A minibinder for a tetratricopeptide repeat-like protein

A tryptophan, with its broad indole ring, sits at the end of a helix in the target, a tetratricopeptide repeat-like domain-containing protein from unclassified Elusimicrobiota. The binder has 79 residues and three helices. All structures and binding outcomes here are computed predictions, with no affinity measurements behind them.

Target: MRKGKNIYMGIIFTFCMVLLFLSQHKIRLSWQPSYPHFNELITEQNGLQDISGILMGFRCATADIAWVQLIQYSATDEDYSSTMDLLKPLTLRVVRIDPYFHEAYLFSSGILAWFKNVNRPDEAIELLQEGIRNNPKYWQLRLYLSAIVYKKAAKYSEMAALLEEAIQYPDCPSIIKGILANYYKSSREYGKAIDIWENLLTSNDLEYKDRAREQLLILENLTKGKINGAND

Starting binder: DDDDDELTLSDLYDLIPAYVIYILAKIFNDDDDEDDAEDVVEEYFKQQAKKKSDDGDADEEAIRLTNLFKRHRSLFEPF

The two are predicted to dock like this:
């Protein structure tokens, strides 16, 4: 009977899913680090393995595997004393499989730019620029790039332009707006600083409403002093 | 909890953006008082925890991450 066949297939499917769960559980229990051959896999089979994963419609899963390999590479040294020479190539593998893999751009660029034993900000800039091209609405990439262009090249106007674009997004934290407003205050662009703090007054962030009131009073006094020209 | 000084990969994920915020805050405060920039980092963690949860666990997580940031700052390039 066809009804009995459907119930039978449902039982078989459930049994297969339980077997898969149990086999994964056993693999996790018996898992030993066997990563001595990860570099061989990355070097010799990355293109073919990655291409076949993409062609079979498993693009996200293929990128996740590459991401796990990157993460395990970065965690090999508990005190993070390694120069991590493979960090950029492994990151490029992840983001070339999936250009929308936001976390790979951020994680690797942060390490490249700011870890004292790595300290390769040019590689971080390249990753972040590729990330911004592929993900123009993901403001966190502009935040990361802004810090690097400030510290490496003292390009304050470039940093400010990146932050201006980042704060346009509603999920950008109020603290980023405060940082940019403080930059405009220190660069004597009081009108721009006032605009940001006034925007924060209308926000739902109670902590920044109080800070905005305080800063707007300070900026009012500074603009009055600038108009008078003789205030010390 | 008894291993709260151990840096997990998840914690490293949260510390990297906090360090970016720290750099920017330290630069734009007119004095370079390190304590003021650390206060900005703590405020950042509070805001991120609020996005995930609106309960008291959010405040405890923010304090935990702030302490991890201070403890592991030597991992990052000195400013």
């Amino acid at each position: 009977m066809r009804k009995g066949k459907n119930i039978y297939m449902g039982i078989i499917f459930t049994f297969c899913m339980v077997l898969l769960f149990l086999s994964q559980h056993k693999i996790r229990l018996s898992w030993q680090p066997s990563y001595p051959h990860f570099n061989e896999l990355i070097t010799e089979q990355n293109g073919l393995q990655d291409i076949s994963g993409i062609l079979m419609g498993f693009r996200c899963a293929t990128a996740d595997i590459a991401w796990v390999q990157l993460i395990q590479y970065s965690a090999t040294d508990e005190d993070y004393s390694s120069t991590m020479d493979l960090l950029k190539p492994l990151t490029l593998r992840v983001v070339r499989i999936d250009p929308y893999f936001h976390e790979a751009y951020l994680f690797s660029s942060g390490i490249l730019a700011w870890f004292k034993n790595v300290n390769r900000p040019d590689e971080a800039i390249e990753l972040l620029q590729e990330g911004i091209r592929n993900n123009p609405k993901y403001w966190q990439l502009r935040l990361y790039l802004s810090a690097i262009v400030y510290k490496k090249a003292a390009k304050y106007s470039e940093m400010a332009a990146l932050l201006e674009e980042a704060i346009q997004y509603p999920d950008c934290p109020s603290i980023i707006k405060g940082i940019l407003a403080n930059y405009y205050k220190s660069s004597r662009e009081y009108g721009k600083a006032i605009d940001i703090w006034e925007n924060l007054l209308t926000s739902n962030d109670l902590e920044y409403k109080d800070r905005a009131r305080e800063q707007l009073l300070i900026l009012e006094n500074l603009t009055k002093g600038k108009i008078n020209g003789a205030n010390d | 909890d008894d291993d709260d000084d151990e840096l997990t990969l998840s914690d490293l994920y949260d510390l990297i953006p906090a360090y970016v915020i720290y750099i920017l805050a330290k630069i734009f405060n007119d004095d370079d008082d390190e304590d003021d920039a650390e206060d900005v980092v703590e405020e950042y963690f509070k805001q991120q925890a609020k996005k995930k949860s609106d309960d008291g666990d959010a405040d405890e997580e923010a304090i935990r991450l702030t302490n991890l940031f201070k403890r592991h700052r030597s991992l990052f390039e000195p400013f």

That tryptophan is the target's W114. Every swap is made in the binder, on the best design so far.

Trial 1. Does the variant with I27→F, E43→K and L75→A gain or lose affinity?

Prediction: It loses affinity. In helix 2, E43 forms a salt bridge with target R211 and a hydrogen bond with target Y208. Lysine gives up both, pairing with target E207 but facing R211's like charge. In helix 3, A75 no longer reaches target F115, while F27 in helix 1 keeps the contact with target Y150. The charge reversal is a plausible cause, though not isolated.

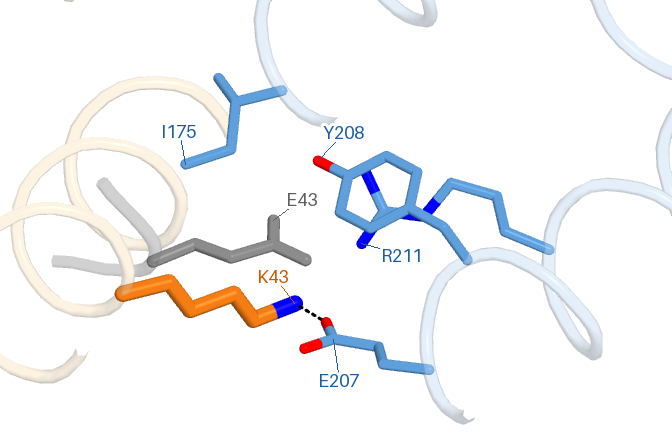
E43→K beside target E207, Y208 and R211, with the old side chain gray, the new one orange and target residues blue. Throughout, dashed lines are the polar contacts of just the one model drawn; only those that persist from model to model count as bonds in the text.

Trial 2. How does L24→P affect the bound state?

Prediction: It is greatly destabilised, and no reliable complex emerges. L24 in helix 1 lies against target L143, A147 and I179. Proline lacks a backbone NH and probably distorts the helix while removing that packing.

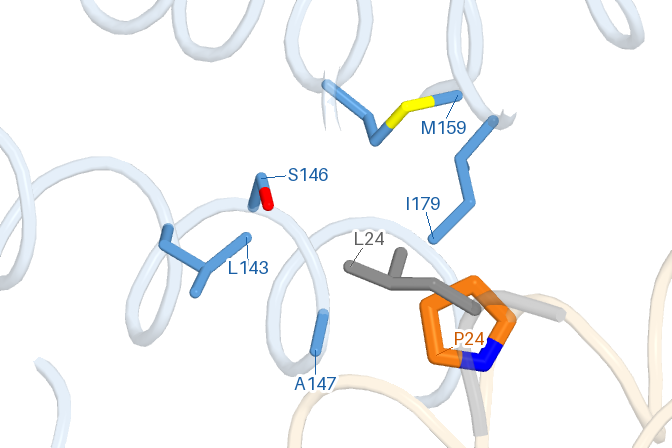
L24→P laid onto the earlier pose, near target L143, A147 and I179.

Trial 3. If L75→V is the only difference, does binding stay the same?

Prediction: Yes, roughly. Like leucine, valine touches target Y80 and F115 and makes a backbone hydrogen bond with target K116. A smaller nonpolar group seems sufficient.

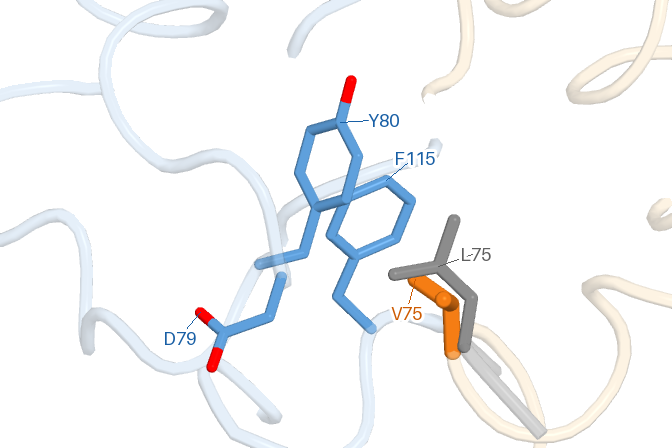
L75→V beside target Y80 and F115.

Trial 4. Should the I16→T variant bind worse?

Prediction: Yes, far worse, with no dependable placement on the target. I16 in helix 1 fits against target F107, G110 and Y144. Threonine is shorter and brings a hydroxyl, which probably suits this nonpolar patch poorly.

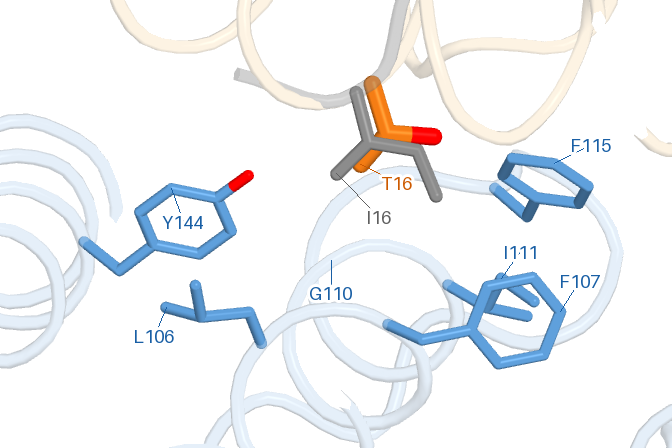
I16→T among target F107, G110 and Y144.

Trial 5. Do L24→I, F76→I and E77→K together raise or lower affinity?

Prediction: They lower it. I24 trades target I179 for M159 and L163. In the binder's tail, I76 holds target W114 but loses F115, and K77 exchanges a hydrogen bond to target N119 for a backbone one to K151. Binder Y19 also leaves W114. Poorer packing around the aromatic rings may be responsible, but no single swap can be blamed.

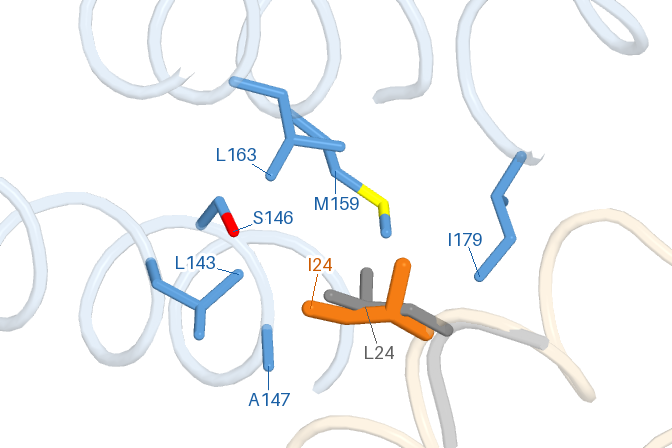
L24→I near target L143, A147, M159, L163 and I179.

Trial 6. What do Y19→D, K51→M and E77→K do to the bound state?

Prediction: They destabilise it. In helix 1, Y19's packing against target W114 gives way to an aspartate hydrogen bond. K77 loses its links to target W114, K116 and N119 and only grazes K151; positive charge may be unwelcome among these lysines. Position 51 in helix 2 makes no lasting contact either way. The effects cannot be separated.

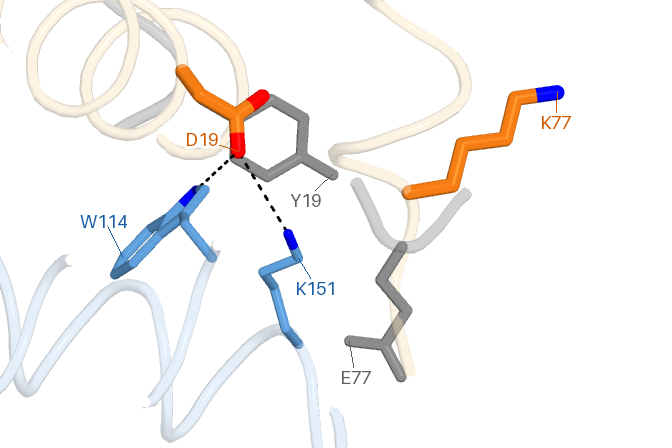
E77→K and Y19→D near target W114 and K151, with the old binder laid onto the new pose.

Trial 7. With I16→M, K50→R and K51→T, is binding unchanged?

Prediction: No, it falls sharply, and the complex cannot be modelled with confidence. Flexible methionine may fill I16's place beside target F107 and Y144 less well. K50 only brushes target E207 and K51 has no regular partner, but either helix 2 swap could still contribute.

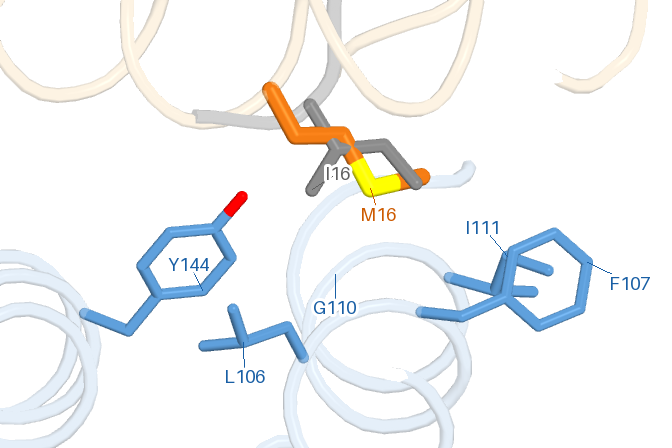
I16→M beside target F107, G110 and Y144.

Trial 8. Is V20→D expected to weaken binding?

Prediction: Yes, greatly, leaving no trustworthy pose. V20 in helix 1 rests on target L143 and Y144. Burying a carboxylate there would strip away its water, probably with little in return.

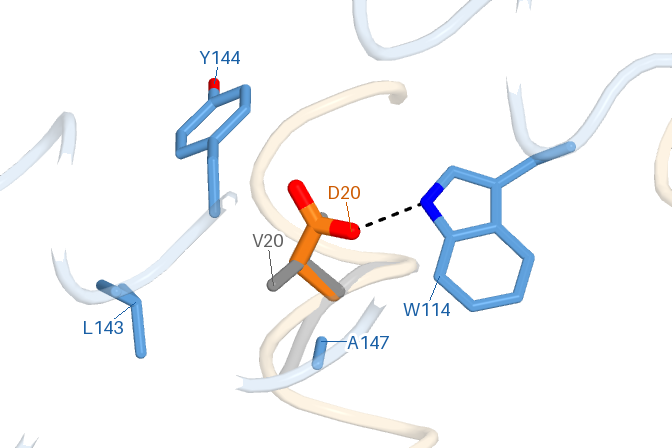
V20→D near target W114, L143 and Y144.

Trial 9. Is affinity gained or lost with L12→F, I16→Q and F76→I?

Prediction: It is lost. F12 in helix 1 keeps target F115 and reaches I111 but leaves Y80 and F107. Q16 also loses F107, I76 scarcely meets target W114, and binder L75 loses its backbone bond to target K116. The damage appears spread out. Still, a pose survives with glutamine at 16, so polarity alone may not explain threonine's larger loss.

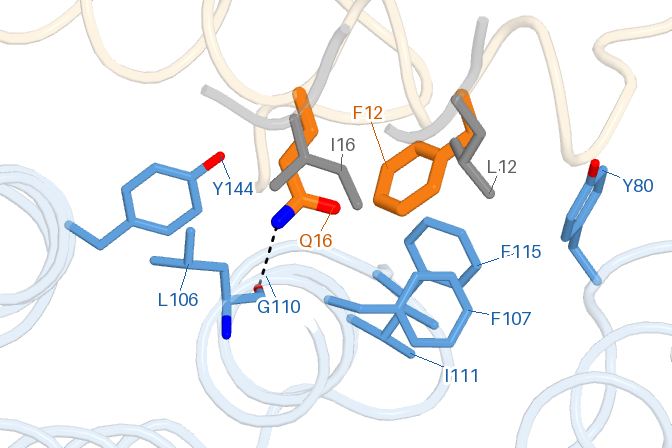
I16→Q and L12→F among target Y80, F107, I111, F115 and Y144.

Trial 10. How does the bound state respond to K51→Y?

Prediction: It is strongly destabilised, with no convincing arrangement found. K51 has no consistent target partner, and methionine here left a pose intact in trial 6, so the contacts do not explain this result.

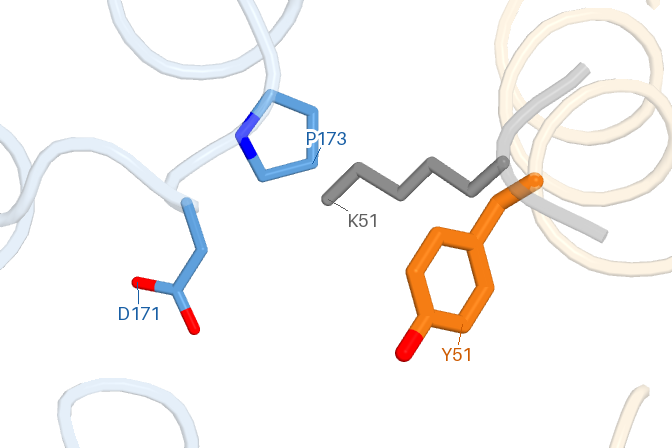
K51→Y laid onto the earlier pose, near target D171 and P173.

Trial 11. With Q47→I alone, does binding remain the same?

Prediction: No, it increases, and this becomes the best design so far. Q47 in helix 2 skims target P173, I175, D205 and Y208, while isoleucine makes no persistent contact. A nonpolar neighbour may suit I175, but the contacts do not establish a reason.

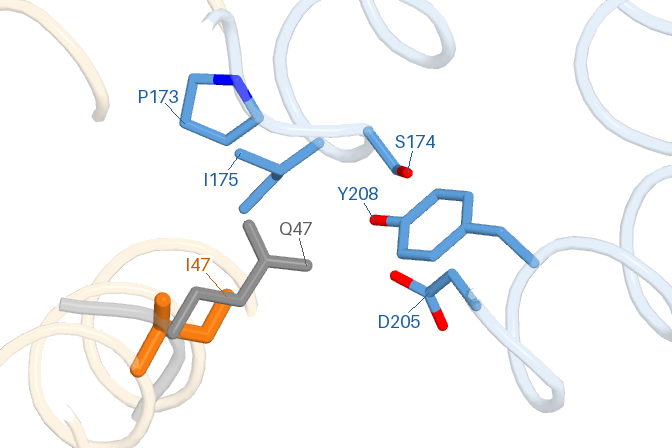
Q47→I near target P173, I175, D205 and Y208.

Trial 12. Should P17→L bind worse than the design now carrying I47?

Prediction: No, about the same, and P17 stays. Both residues touch target Y144 from helix 1. Elsewhere, binder Y44 gains target I175 and binder L75 loses target F115. Proline's ring seems neither essential nor harmful here.

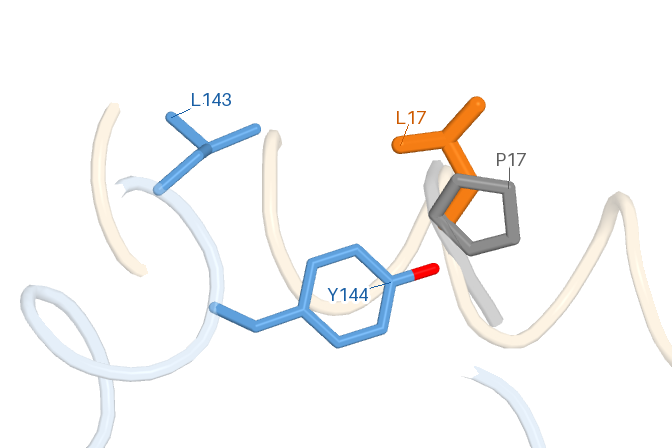
P17→L beside target L143 and Y144.

Trial 13. Does L75→V gain or lose affinity with I47 present?

Prediction: Neither, to any clear degree, so L75 stays. Valine again preserves the packing on target Y80 and F115 and the backbone bond to K116.

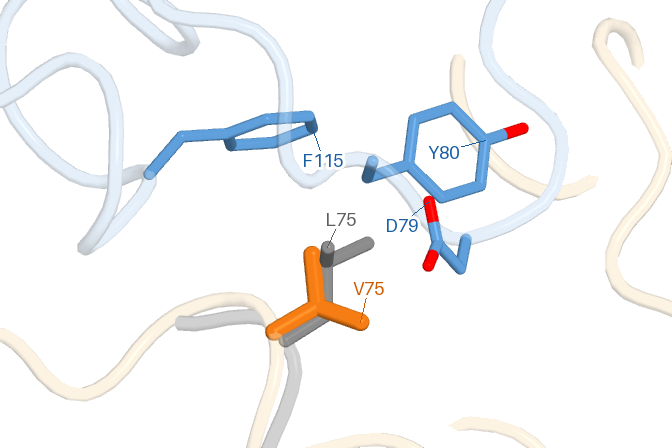
L75→V near target D79, Y80 and F115.

Trial 14. What is the impact of F28→A on the bound state?

Prediction: It is stabilised, and A28 is carried forward. Late in helix 1, F28 touches target I179 and N182. Alanine keeps both and adds Y183 and a backbone hydrogen bond to S186. Binder I21 replaces L24 on target I179, and binder I47 now meets target I175. Removing the ring probably lets the helix settle closer.

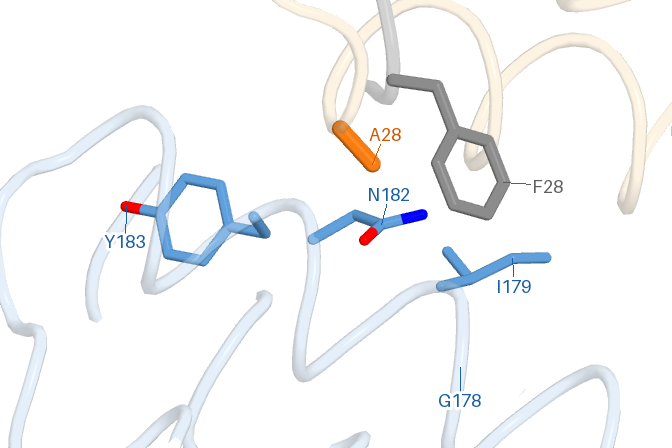
F28→A beside target I179, N182 and Y183.

Trial 15. Do V20→A, F76→M and E77→V leave binding as it is?

Prediction: No, it increases, and all three are kept. A20 moves from target L143 and Y144 to W114, and M76 retains phenylalanine's contacts with W114 and F115. E77 hardly touches the target in the best design so far, whereas V77 packs against W114, K116 and N119 and makes a backbone hydrogen bond to W114. Binder I16 reaches W114 too. Closer enclosure of the indole may explain the gain, which belongs to the set.

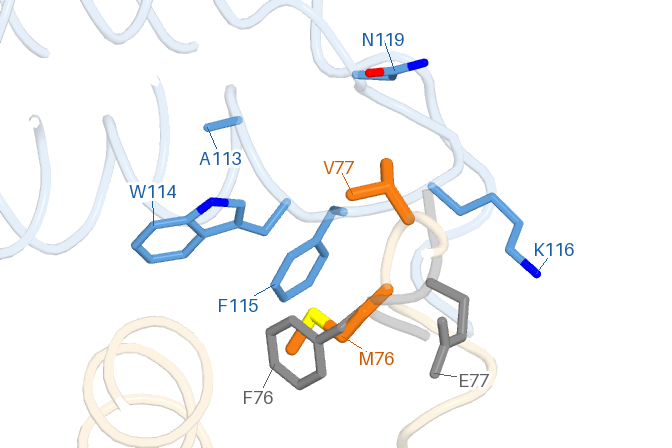
E77→V and F76→M around target W114, F115, K116 and N119.

Trial 16. Should the L75→K variant bind worse?

Prediction: Yes, worse. Lysine keeps the backbone bond to target K116 but loses target Y80, as does binder L7. Since valine was tolerated earlier, the likely problems are lost nonpolar packing and a positive charge near K116.

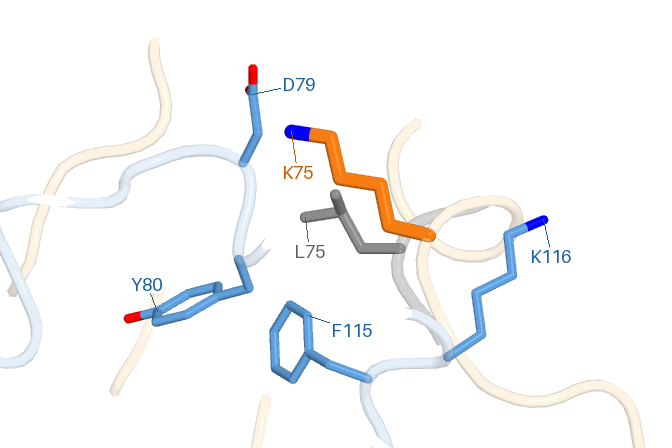
L75→K near target Y80, F115 and K116.

Trial 17. Does I16→L gain or lose affinity?

Prediction: It stays about level, and I16 is retained. Leucine holds target F107 and G110 but drops I111, W114 and Y144. A branched hydrocarbon of the same size apparently suffices, despite the reduced contact.

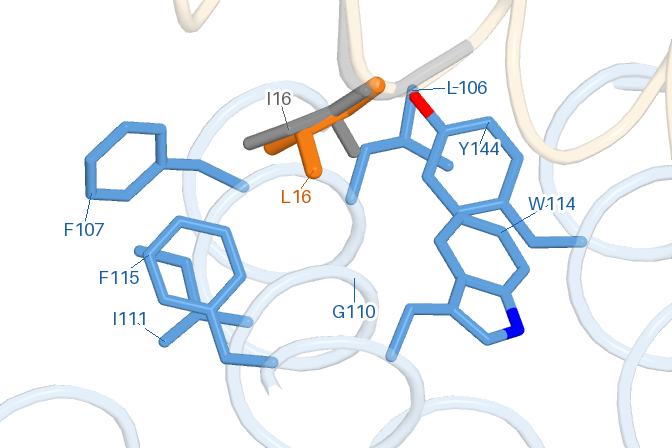
I16→L among target F107, G110, I111, W114 and Y144.

The best design overall comes from trial 15 and carries V20→A, F28→A, Q47→I, F76→M and E77→V. It is predicted to bind far better than the starting binder, with a confidently modelled interface.

Final binder: DDDDDELTLSDLYDLIPAYAIYILAKIANDDDDEDDAEDVVEEYFKIQAKKKSDDGDADEEAIRLTNLFKRHRSLMVPF

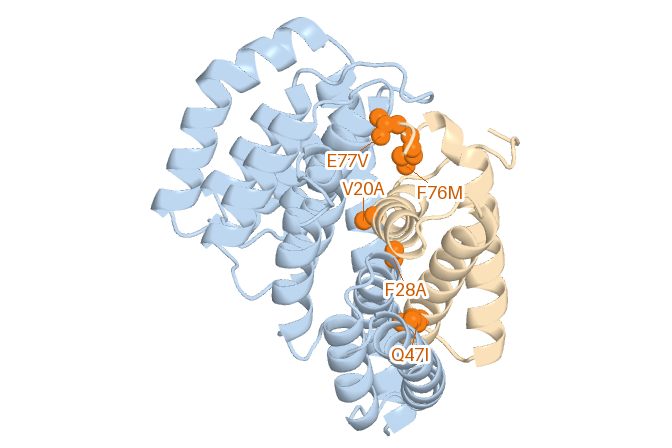
The final complex, with the target pale blue, the binder pale orange and side chains that differ from the start as orange spheres.

The predictions favor a largely nonpolar face on binder helix 1: isoleucine or leucine at 16 against target F107, a small uncharged residue at 20 beside target W114, leucine at 24 against target L143 and A147, and alanine at 28 near target N182. L12, Y19, I23 and I27 complete that face. In helix 2 they favor isoleucine at 47 and, more tentatively, glutamate at 43 opposite target R211. Toward the tail they favor leucine or valine at 75 against target Y80, then M76 and V77, tested only together with A20, around target W114, with backbone hydrogen bonds to W114 and K116.

They disfavor threonine at 16, aspartate at 20, proline at 24, lysine at 75 and, for unclear reasons, tyrosine at 51. Lysine at 43 or 77, isoleucine at 76, and methionine or glutamine at 16 are suspect, but were tried only in combinations.